# A nanobody against a bacterial nucleotidyl transferase domain protein

The starting design is a 125-residue nanobody (VHH) modelled against a bacterial polymerase nucleotidyl transferase domain-containing protein.

Target sequence: MLSLNIDRKSLEKICKDNQVEFLGVFGSVARGEDKPESDVDLLVRFAPDSRGGLFQLVIMESDLELLLGRKVDLLTEGFLSKYFRDEVVAEAKPIYVKTE

Starting nanobody: QVQLVESGGGLVQAGGSLRLACIASGRSISDDTMAWFRQAPGKEREFVAAIQWSGGYTYYGESVKGRFTISRDNAKNTVYLQMNRLKPEDTAVYFCAATDRVIVGYSDEDNYDFWGQGTQVTVSS

Predicted complex (target, then binder):
């Protein structure tokens, strides 16, 4: 079982720069079933007034890959199949939550 | 560097309650993931509870779920462990732990960089 260990300041900067409200880990890493070469599945929710599109996701995914040193699969709730969305949201372990 | 000092341990009868405190000094722990671990004599250190740095999310070991509550008071730079319905099996030295990194393996003691010296909890039958 591998665990993620992430520099908090760097993660905060990426999330704030992208108007992220929530970032969580799901999939094999969240379940402790991942291997060193496994992708890191991340669920992201952006602020309602975010103007980010697919380019924002690609750039943010790349930034997270550099930070984590592992391949990242960055998804929004809308990208998830409705059959798995509730399960993924319930499984996701938060790693960043916007505060006020 | 942060220094962690646990307090609130002691002798209590089974079924009773205790509240442990972990007071931090040297820096703020408001953005740290904080945890409690415990170790009974001759046993490996066991995960008890954690509270994440962001969002107030909490996690519990199976043996304490429903009986123990972790909380934090950032104004006092303190983390608490409320222990209810104590059992003789809860007898152990309780350690506070902290990390300023983001982790997912909250029950893995190797993810925590800073540790207190521990406080003894003894539950008599």
């Amino acid at each position: 079982m591998l665990s993620l260990n992430i520099d908090r300041k760097s993660l905060e900067k990426i999330c704030k720069d992208n108007q992220v409200e929530f970032l969580g880990v799901f999939g094999s890493v969240a379940r402790g079933e991942d291997k060193p070469e496994s992708d890191v599945d991340l669920l992201v929710r952006f602020a309602p007034d975010s103007r980010g599109g697919l380019f924002q996701l690609v750039i943010m995914e790349s930034d997270l890959e550099l930070l984590l040193g592992r391949k990242v699969d960055l998804l929004t709730e809308g990208f998830l199949s409705k059959y798995f969305r509730d399960e993924v949201v319930a499984e996701a372990k938060p790693i960043y939550v916007k505060t006020e | 560097q942060v220094q962690l000092v646990e307090s609130g341990g002691g002798l209590v009868q089974a079924g009773g309650s205790l509240r442990l405190a972990c007071i931090a000094s040297g820096r703020s722990i408001s953005d740290d993931t904080m945890a409690w671990f415990r170790q009974a004599p001759g046993k490996e250190r066991e995960f008890v509870a954690a509270i994440q740095w962001s969002g107030g999310y909490t996690y519990y070991g199976e043996s304490v779920k429903g009986r123990f509550t972790i909380s934090r008071d950032n104004a006092k730079n303190t983390v608490y462990l409320q222990m209810n319905r104590l059992k003789p099996e809860d007898t152990a030295v309780y350690f506070c732990a902290a990390t300023d990194r983001v982790i997912v393996g909250y029950s893995d003691e190797d993810n925590y960089d800073f540790w207190g010296q521990g406080t003894q909890v003894t539950v008599s039958s």

Every structure here is a prediction, and every outcome is inferred from those structures rather than measured. Residues are numbered sequentially along each chain, not by an antibody scheme.

The nanobody's CDR3 runs along the target's N-terminal loop. Binder V102 and V104 pair backbone to backbone with target I6 and L4, while binder R101 and N111 hydrogen-bond to target N5 and S3. In CDR2, binder Q52, W53 and S54 hydrogen-bond to the backbone of a target strand at P94, I95 and V97. In CDR1, binder D31 forms a salt bridge with R8 on a target helix.

Each design carries substitutions in the nanobody and is compared with the baseline, the best design so far.

## CDR3 along the N-terminal loop

The first substitution is R101→H, replacing an arginine that hydrogen-bonds to target N5 and lies against it. The design ranks worse, so the baseline stays. No pose is predicted with confidence, and we can only suppose that the shorter, mostly neutral histidine cannot reproduce arginine's polar contacts.

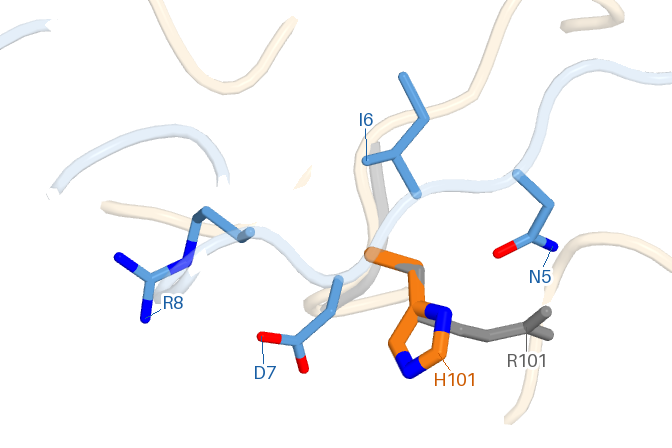
R101→H near target N5, I6, D7 and R8, with the old side chain in gray, the new one in orange and the target's residues in blue. These views use one predicted model apiece and draw its polar contacts as dashes; a bond that most other predictions lack is treated as absent in the text.

V104→N changes a valine that pairs with the backbone of target L4 and rests against target L4 and V25. The predicted effect is strongly negative. The model cannot place this design reliably, but a likely problem is that a polar amide gives up water without finding good partners among hydrophobic side chains.

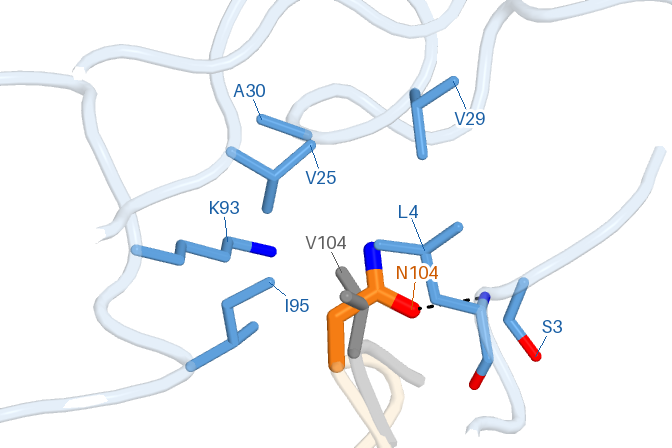
V104→N among target residues including L4, V25, V29 and I95.

## CDR2 beside the target strand

In G55→D, the original glycine only grazes target V97. This design scores far below the baseline and has no trustworthy pose. Glycine may permit a turn in CDR2 that aspartate strains, or the new charge may sit poorly near the target's valine.

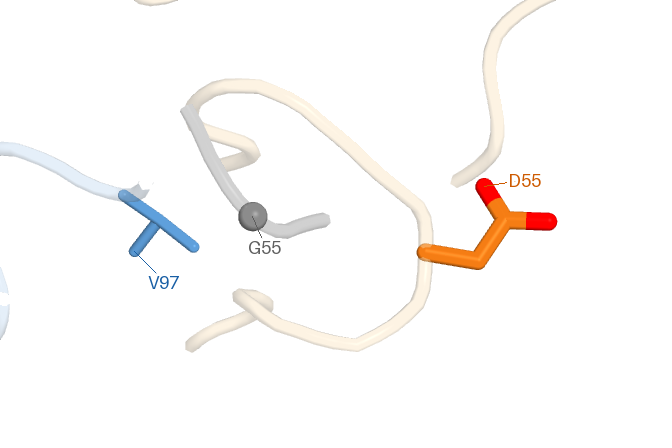
G55→D beside target V97, with the variant laid onto the earlier design's pose.

Y59→E replaces a tyrosine that makes only slight contact with target P94. The design ranks better and becomes the baseline. Binder E59 forms a salt bridge with target K93, so the gain probably comes from exchanging a little-used ring for a charge that complements the nearby lysine.

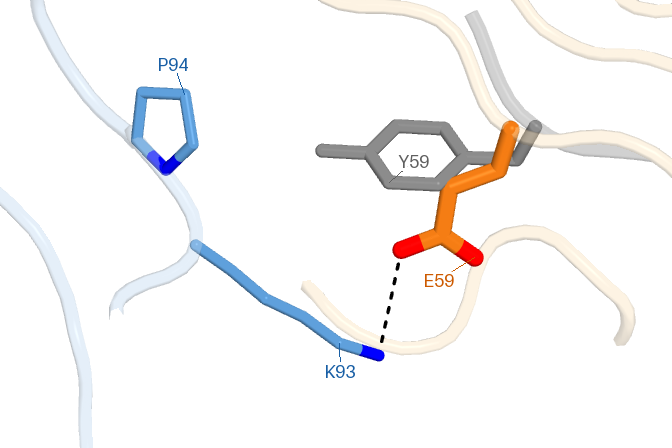
Y59→E beside target K93 and P94.

## Side chains facing target N5 and P94

With E59 carried forward, I103→T alters an isoleucine that lies against target N5. The predicted effect is negative. Binder T103 hydrogen-bonds to the backbone of target L4, while binder V104 loses its backbone pairing with that same residue. The new bond apparently does not repay the lost packing and the disturbance next door.

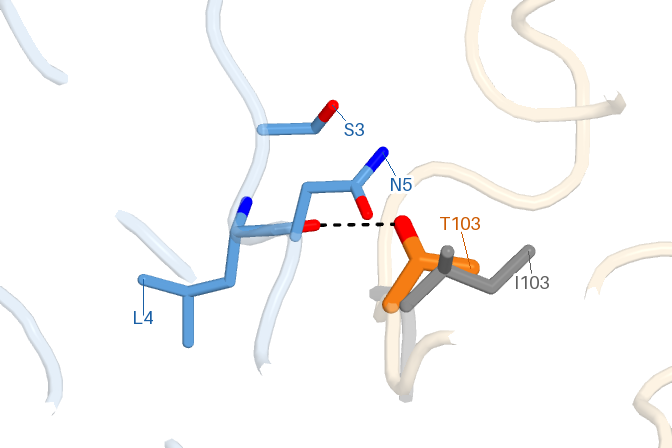
I103→T with target S3, L4 and N5.

Y57→Q removes a ring that rests on target P94. The design ranks about level with the baseline, which keeps its tyrosine. Binder Q57 rests on the same proline, suggesting that this contact does not require an aromatic side chain.

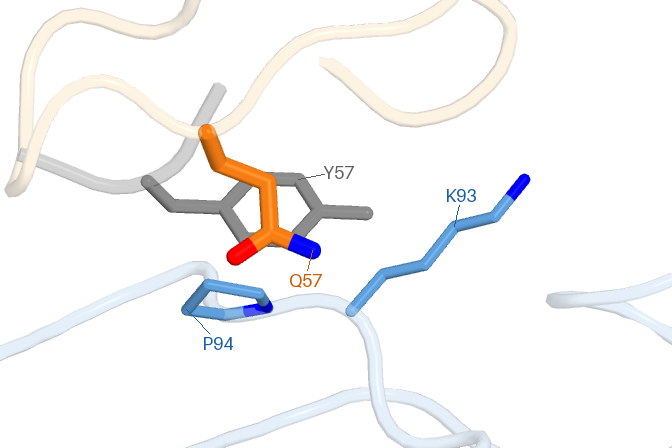
Y57→Q with target K93 and P94.

Next comes R101→P. In the current baseline, the arginine hydrogen-bonds to both the side chain and backbone of target N5 and lies against target N5 and I6. The design ranks far worse. Proline keeps only packing against target N5. Binder I103 and N111 lose their contacts with that asparagine, and binder V104 loses its pairing with target L4. Proline cannot donate hydrogen bonds and restricts the backbone, which plausibly spreads the damage along CDR3.

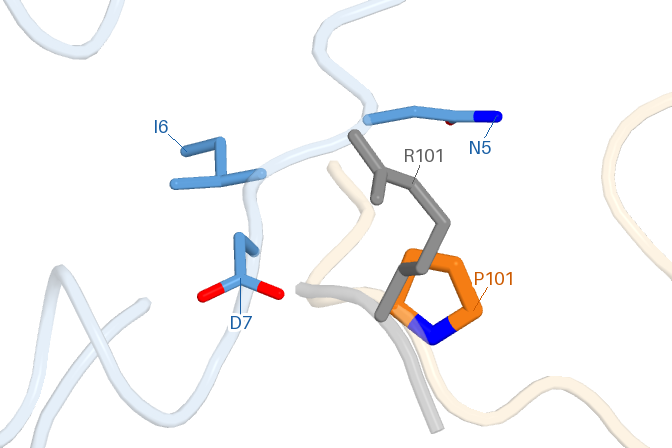
R101→P alongside target N5, I6 and D7.

Q52→F/E59→Y changes a glutamine that touches target P94 and bonds to its backbone, together with the glutamate paired with target K93. The result scores below the baseline. Binder F52 contacts target P94, I95 and V97 without the hydrogen bond, and binder Y59 merely brushes target K93 and P94. Binder Y57 gains packing with target F22 and V97, as does binder Y106 with target K93, but binder R101 loses its hold on target N5. Added packing seems not to replace the polar contacts. Because reversing Y59→E should carry a cost itself, the phenylalanine's share is unclear.

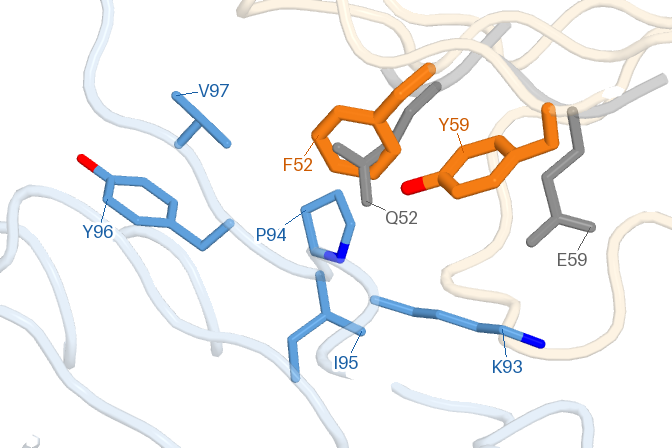
Q52→F/E59→Y along target K93 to V97.

In D31→G/R101→G, the old aspartate forms a salt bridge with target R8, and the old arginine engages target N5 and I6. The predicted effect is large and negative. Binder G31 makes a backbone hydrogen bond to target R8, while binder G101 has no consistent contact. Binder V102 now pairs with target L4 instead of I6, and binder V104 loses its own pairing. This looks like a slip in the register of CDR3, perhaps allowed by a flexible glycine, although the two substitutions cannot be judged separately.

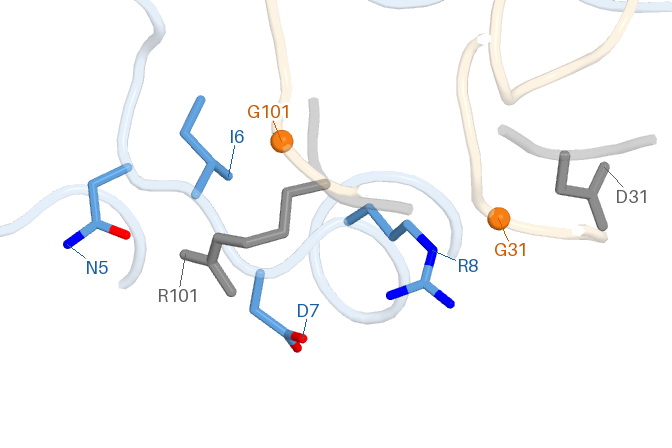
D31→G/R101→G near target N5, I6, D7 and R8.

I103→Q puts an amide in place of the isoleucine lying against target N5. The design scores far below the baseline, and its placement is too uncertain to show contacts. Both polar replacements fare poorly here, so isoleucine's hydrophobic bulk may help hold the loop in shape.

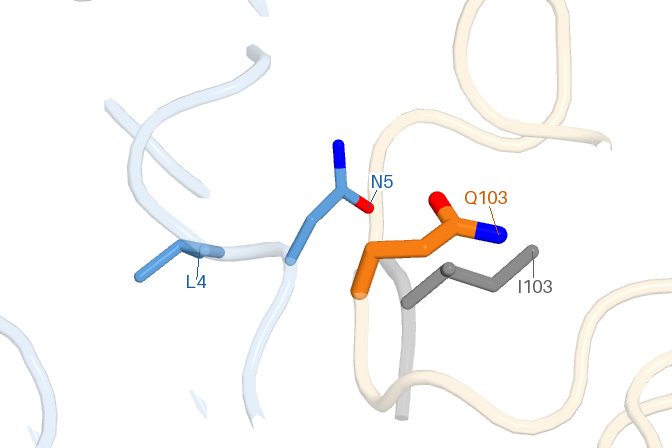
I103→Q beside target L4 and N5.

## Between the target's loop, helix and strand

W53→V/N111→Q acts on two loops. The tryptophan lies against target R8, E12 and Y96 and bonds to the backbone of target I95, while the asparagine hydrogen-bonds to target S3 and N5. This design scores above the baseline, and both substitutions are carried forward with E59.

Binder V53 touches only target R8, and binder Q111 bonds only to target N5. Binder D31 also loses its salt bridge with target R8, and binder V104 its pairing with target L4. These losses do not explain the improvement, and neither substitution can be credited alone. In the new baseline, binder R101 forms a salt bridge with target D7 and the backbone of binder V104 bonds to target K93, so a modest resettling of CDR3 may contribute.

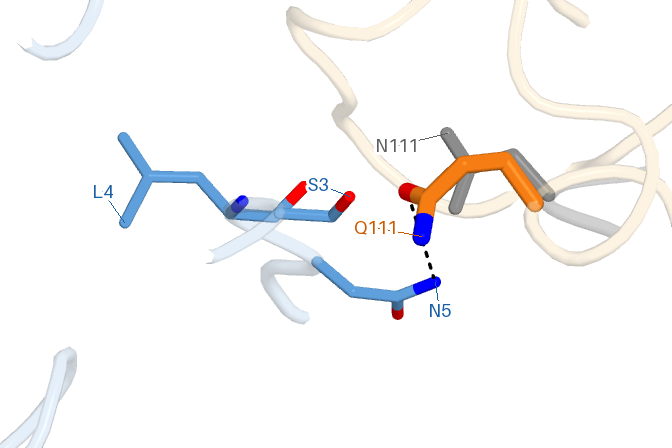
N111→Q with target S3, L4 and N5.

Q52→V shortens the glutamine that rests on target P94 and hydrogen-bonds to its backbone. It ranks far worse. Binder V52 finds no lasting contact, and binder R101 loses target D7, although binder D31 regains its salt bridge with target R8. Neither valine nor phenylalanine can supply glutamine's side-chain hydrogen bond, which suggests that this bond helps locate CDR2 on the strand.

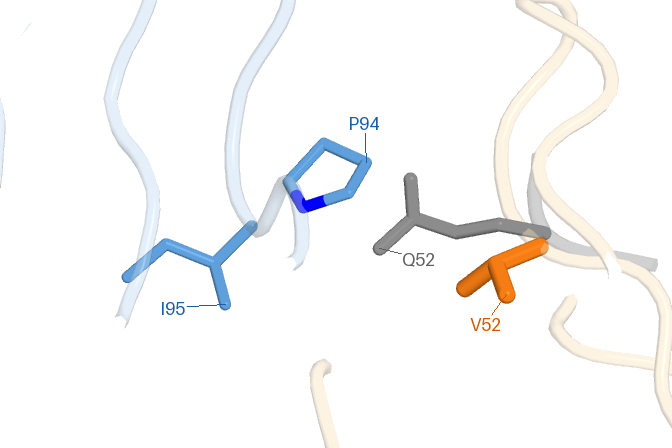
Q52→V beside target P94 and I95.

R101→Y replaces an arginine that now spans target N5, I6 and D7, with hydrogen bonds to the asparagine and a salt bridge to the aspartate. The predicted effect is negative. Tyrosine simply rests against target N5, while binder I103 loses its packing there and binder V104 loses its bond to target K93. The ring offers bulk, but this site probably favors arginine's charge and hydrogen-bond donors.

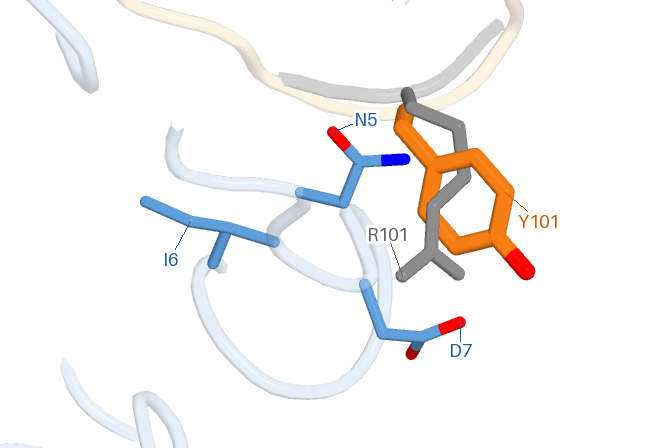
R101→Y alongside target N5, I6 and D7.

V53→W/E59→Y restores two starting residues, replacing the valine against target R8 and the glutamate paired with target K93. The design ranks worse. Binder W53 recovers its contacts with target R8, E12, I95 and Y96, and binder S54 again bonds to the backbone of target V97. Binder Y59, however, only skims target K93 and P94. Losing the lysine salt bridge could account for the decline, so this comparison does not settle whether valine is preferable to tryptophan.

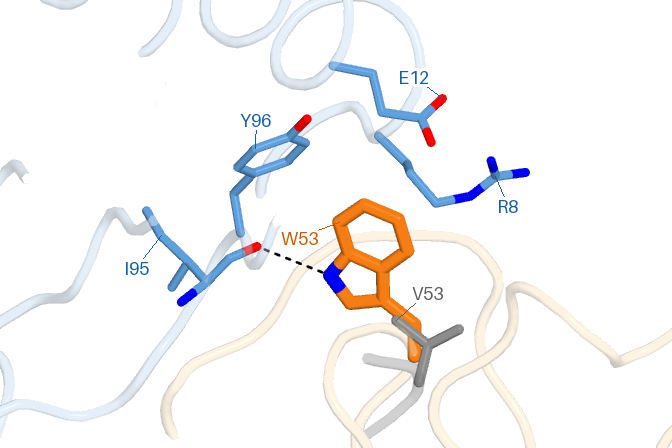
V53→W among target R8, E12, I95 and Y96.

## Around target K93 and the rim of the site

E59→Y/D108→E changes the partner of target K93 and lengthens an aspartate that just reaches target S3. It scores below the baseline. Binder E108 lies against target M1, binder Y59 has only a glancing contact with target P94, and the backbone bond of binder V104 switches from target K93 to L4. The missing salt bridge is again a likely cost, leaving the effect of D108→E unresolved.

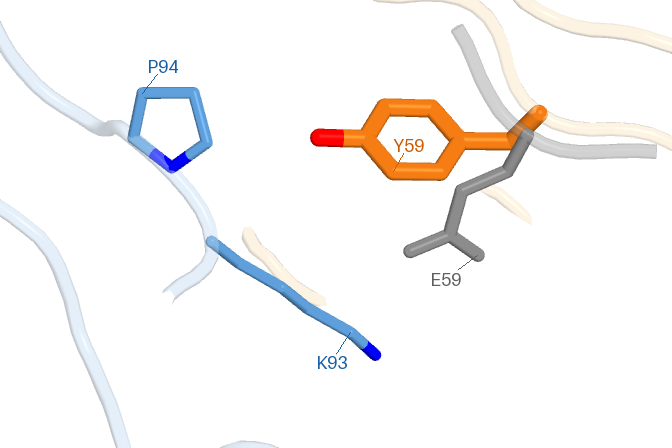
E59→Y beside target K93 and P94.

E59→Y/R101→Y puts tyrosines in place of the glutamate facing target K93 and the arginine spanning target N5 to D7. Here the predicted effect is strongly negative. Binder Y101 still lies along target N5, I6 and D7 but makes no hydrogen bond or salt bridge, and binder Y59 hardly reaches the strand. The drop exceeds that of R101→Y alone, consistent with each charged residue making its own contribution.

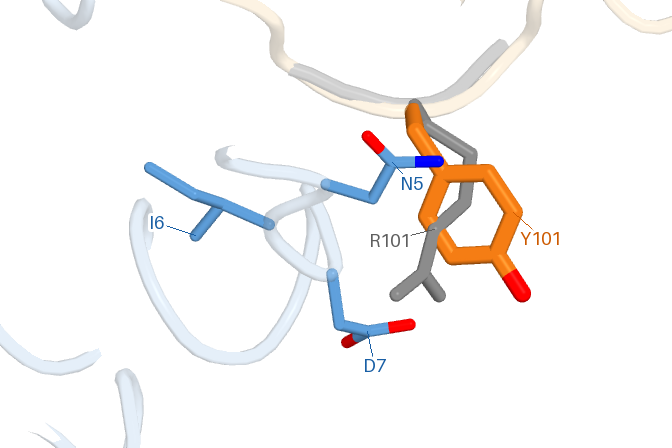
R101→Y near target N5, I6 and D7.

Y106→D replaces a CDR3 tyrosine in marginal contact with target P94. The design ranks worse. The aspartate only brushes target M1 and S3. Some hydrogen bonds appear elsewhere, but binder V102, I103 and V104 lose packing against target L11, N5 and V25, respectively. The tyrosine may therefore support the seating of CDR3 despite touching little of the target itself.

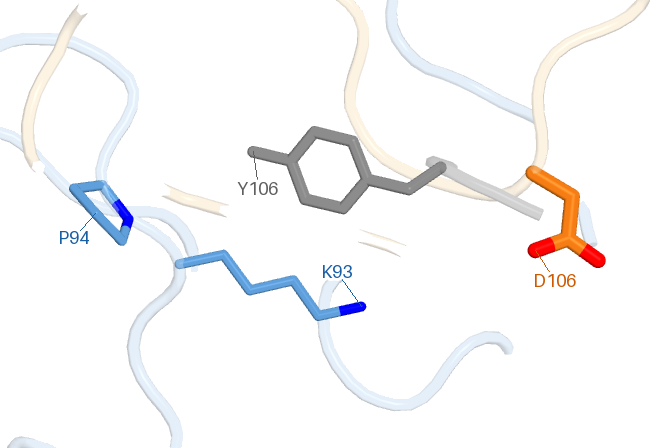
Y106→D with target K93 and P94.

S54→Q/D100→Q changes two lightly engaged residues, a serine now just touching target V97 and T99 and an aspartate grazing target R8. The design scores far below the baseline. Binder Q54 rests against target T99 and binder Q100 makes a backbone hydrogen bond to target R8. Meanwhile, binder R101 loses its bond to the backbone of target N5 and its packing with target I6 and D7. Disturbance of the arginine is a plausible cause, though either substitution could be responsible.

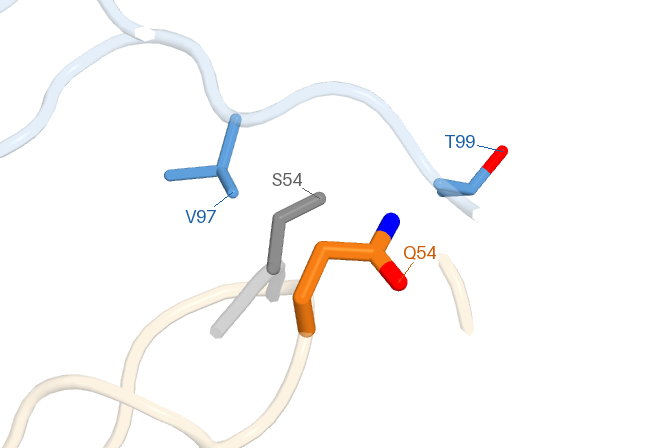
S54→Q beside target V97 and T99.

Q111→D exchanges the glutamine that hydrogen-bonds to target N5 for a shorter, acidic residue. It ranks far worse. Binder D111 still bonds to target N5, binder D31 regains its salt bridge with target R8, and binder V104 trades its bond to target K93 for pairing with target L4. The contacts do not explain so large a drop, although a negative charge may be poorly accommodated here.

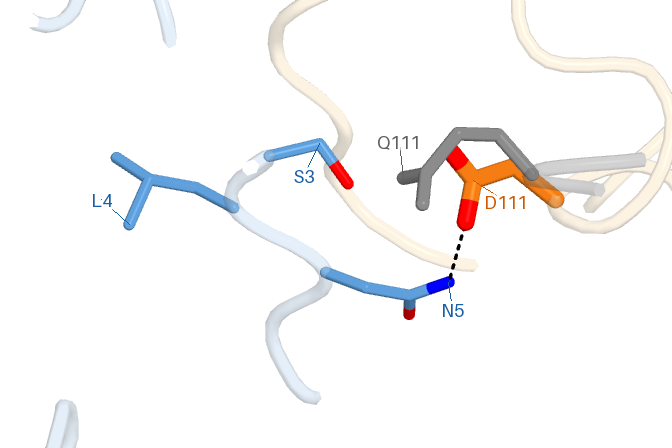
Q111→D with target S3, L4 and N5.

## The interface as a whole

The best design carries W53→V/Y59→E/N111→Q. It ranks far better than the starting nanobody, and its interface is predicted with moderate confidence.

Final nanobody: QVQLVESGGGLVQAGGSLRLACIASGRSISDDTMAWFRQAPGKEREFVAAIQVSGGYTEYGESVKGRFTISRDNAKNTVYLQMNRLKPEDTAVYFCAATDRVIVGYSDEDQYDFWGQGTQVTVSS

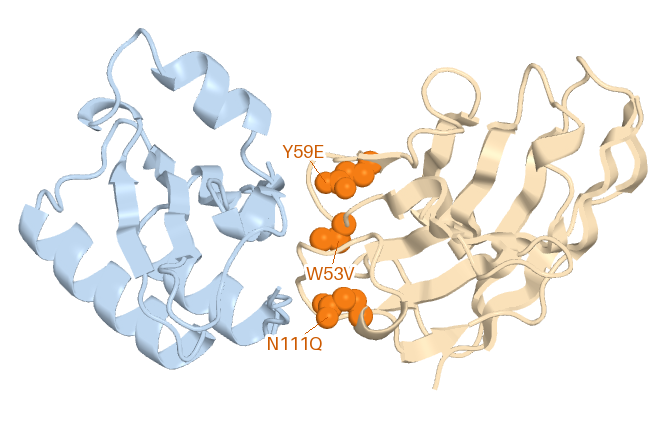
The whole final complex, with the target in pale blue, the binder in pale orange and the side chains that differ from the start as orange spheres.

Along the target's N-terminal loop, the predictions favor arginine at binder position 101, where it can bond to target N5 and pair with target D7. They also favor the hydrophobic run that follows. Binder V102, never varied, pairs with the backbone of target I6 and reaches target L11 and I95, while binder I103 rests on target N5 and binder V104 on target V25. At binder position 111, a neutral amide is preferred to aspartate.

Along the target strand, the predictions favor glutamine at binder position 52 for the backbone of target P94, and glutamate at binder position 59 for target K93. That glutamate is the only improvement traced to a single substitution. Binder position 57 accepts tyrosine or glutamine, and valine is accommodated at binder position 53, at least together with Q111.

The changes to avoid in the binder are polar replacements at 103 and 104, aspartate at 55, 106 or 111, and loss of the polar contacts made by 52, 59 and 101. In these predictions, extra packing does not make up for those bonds, and a residue that hardly touches the target is not necessarily free to change.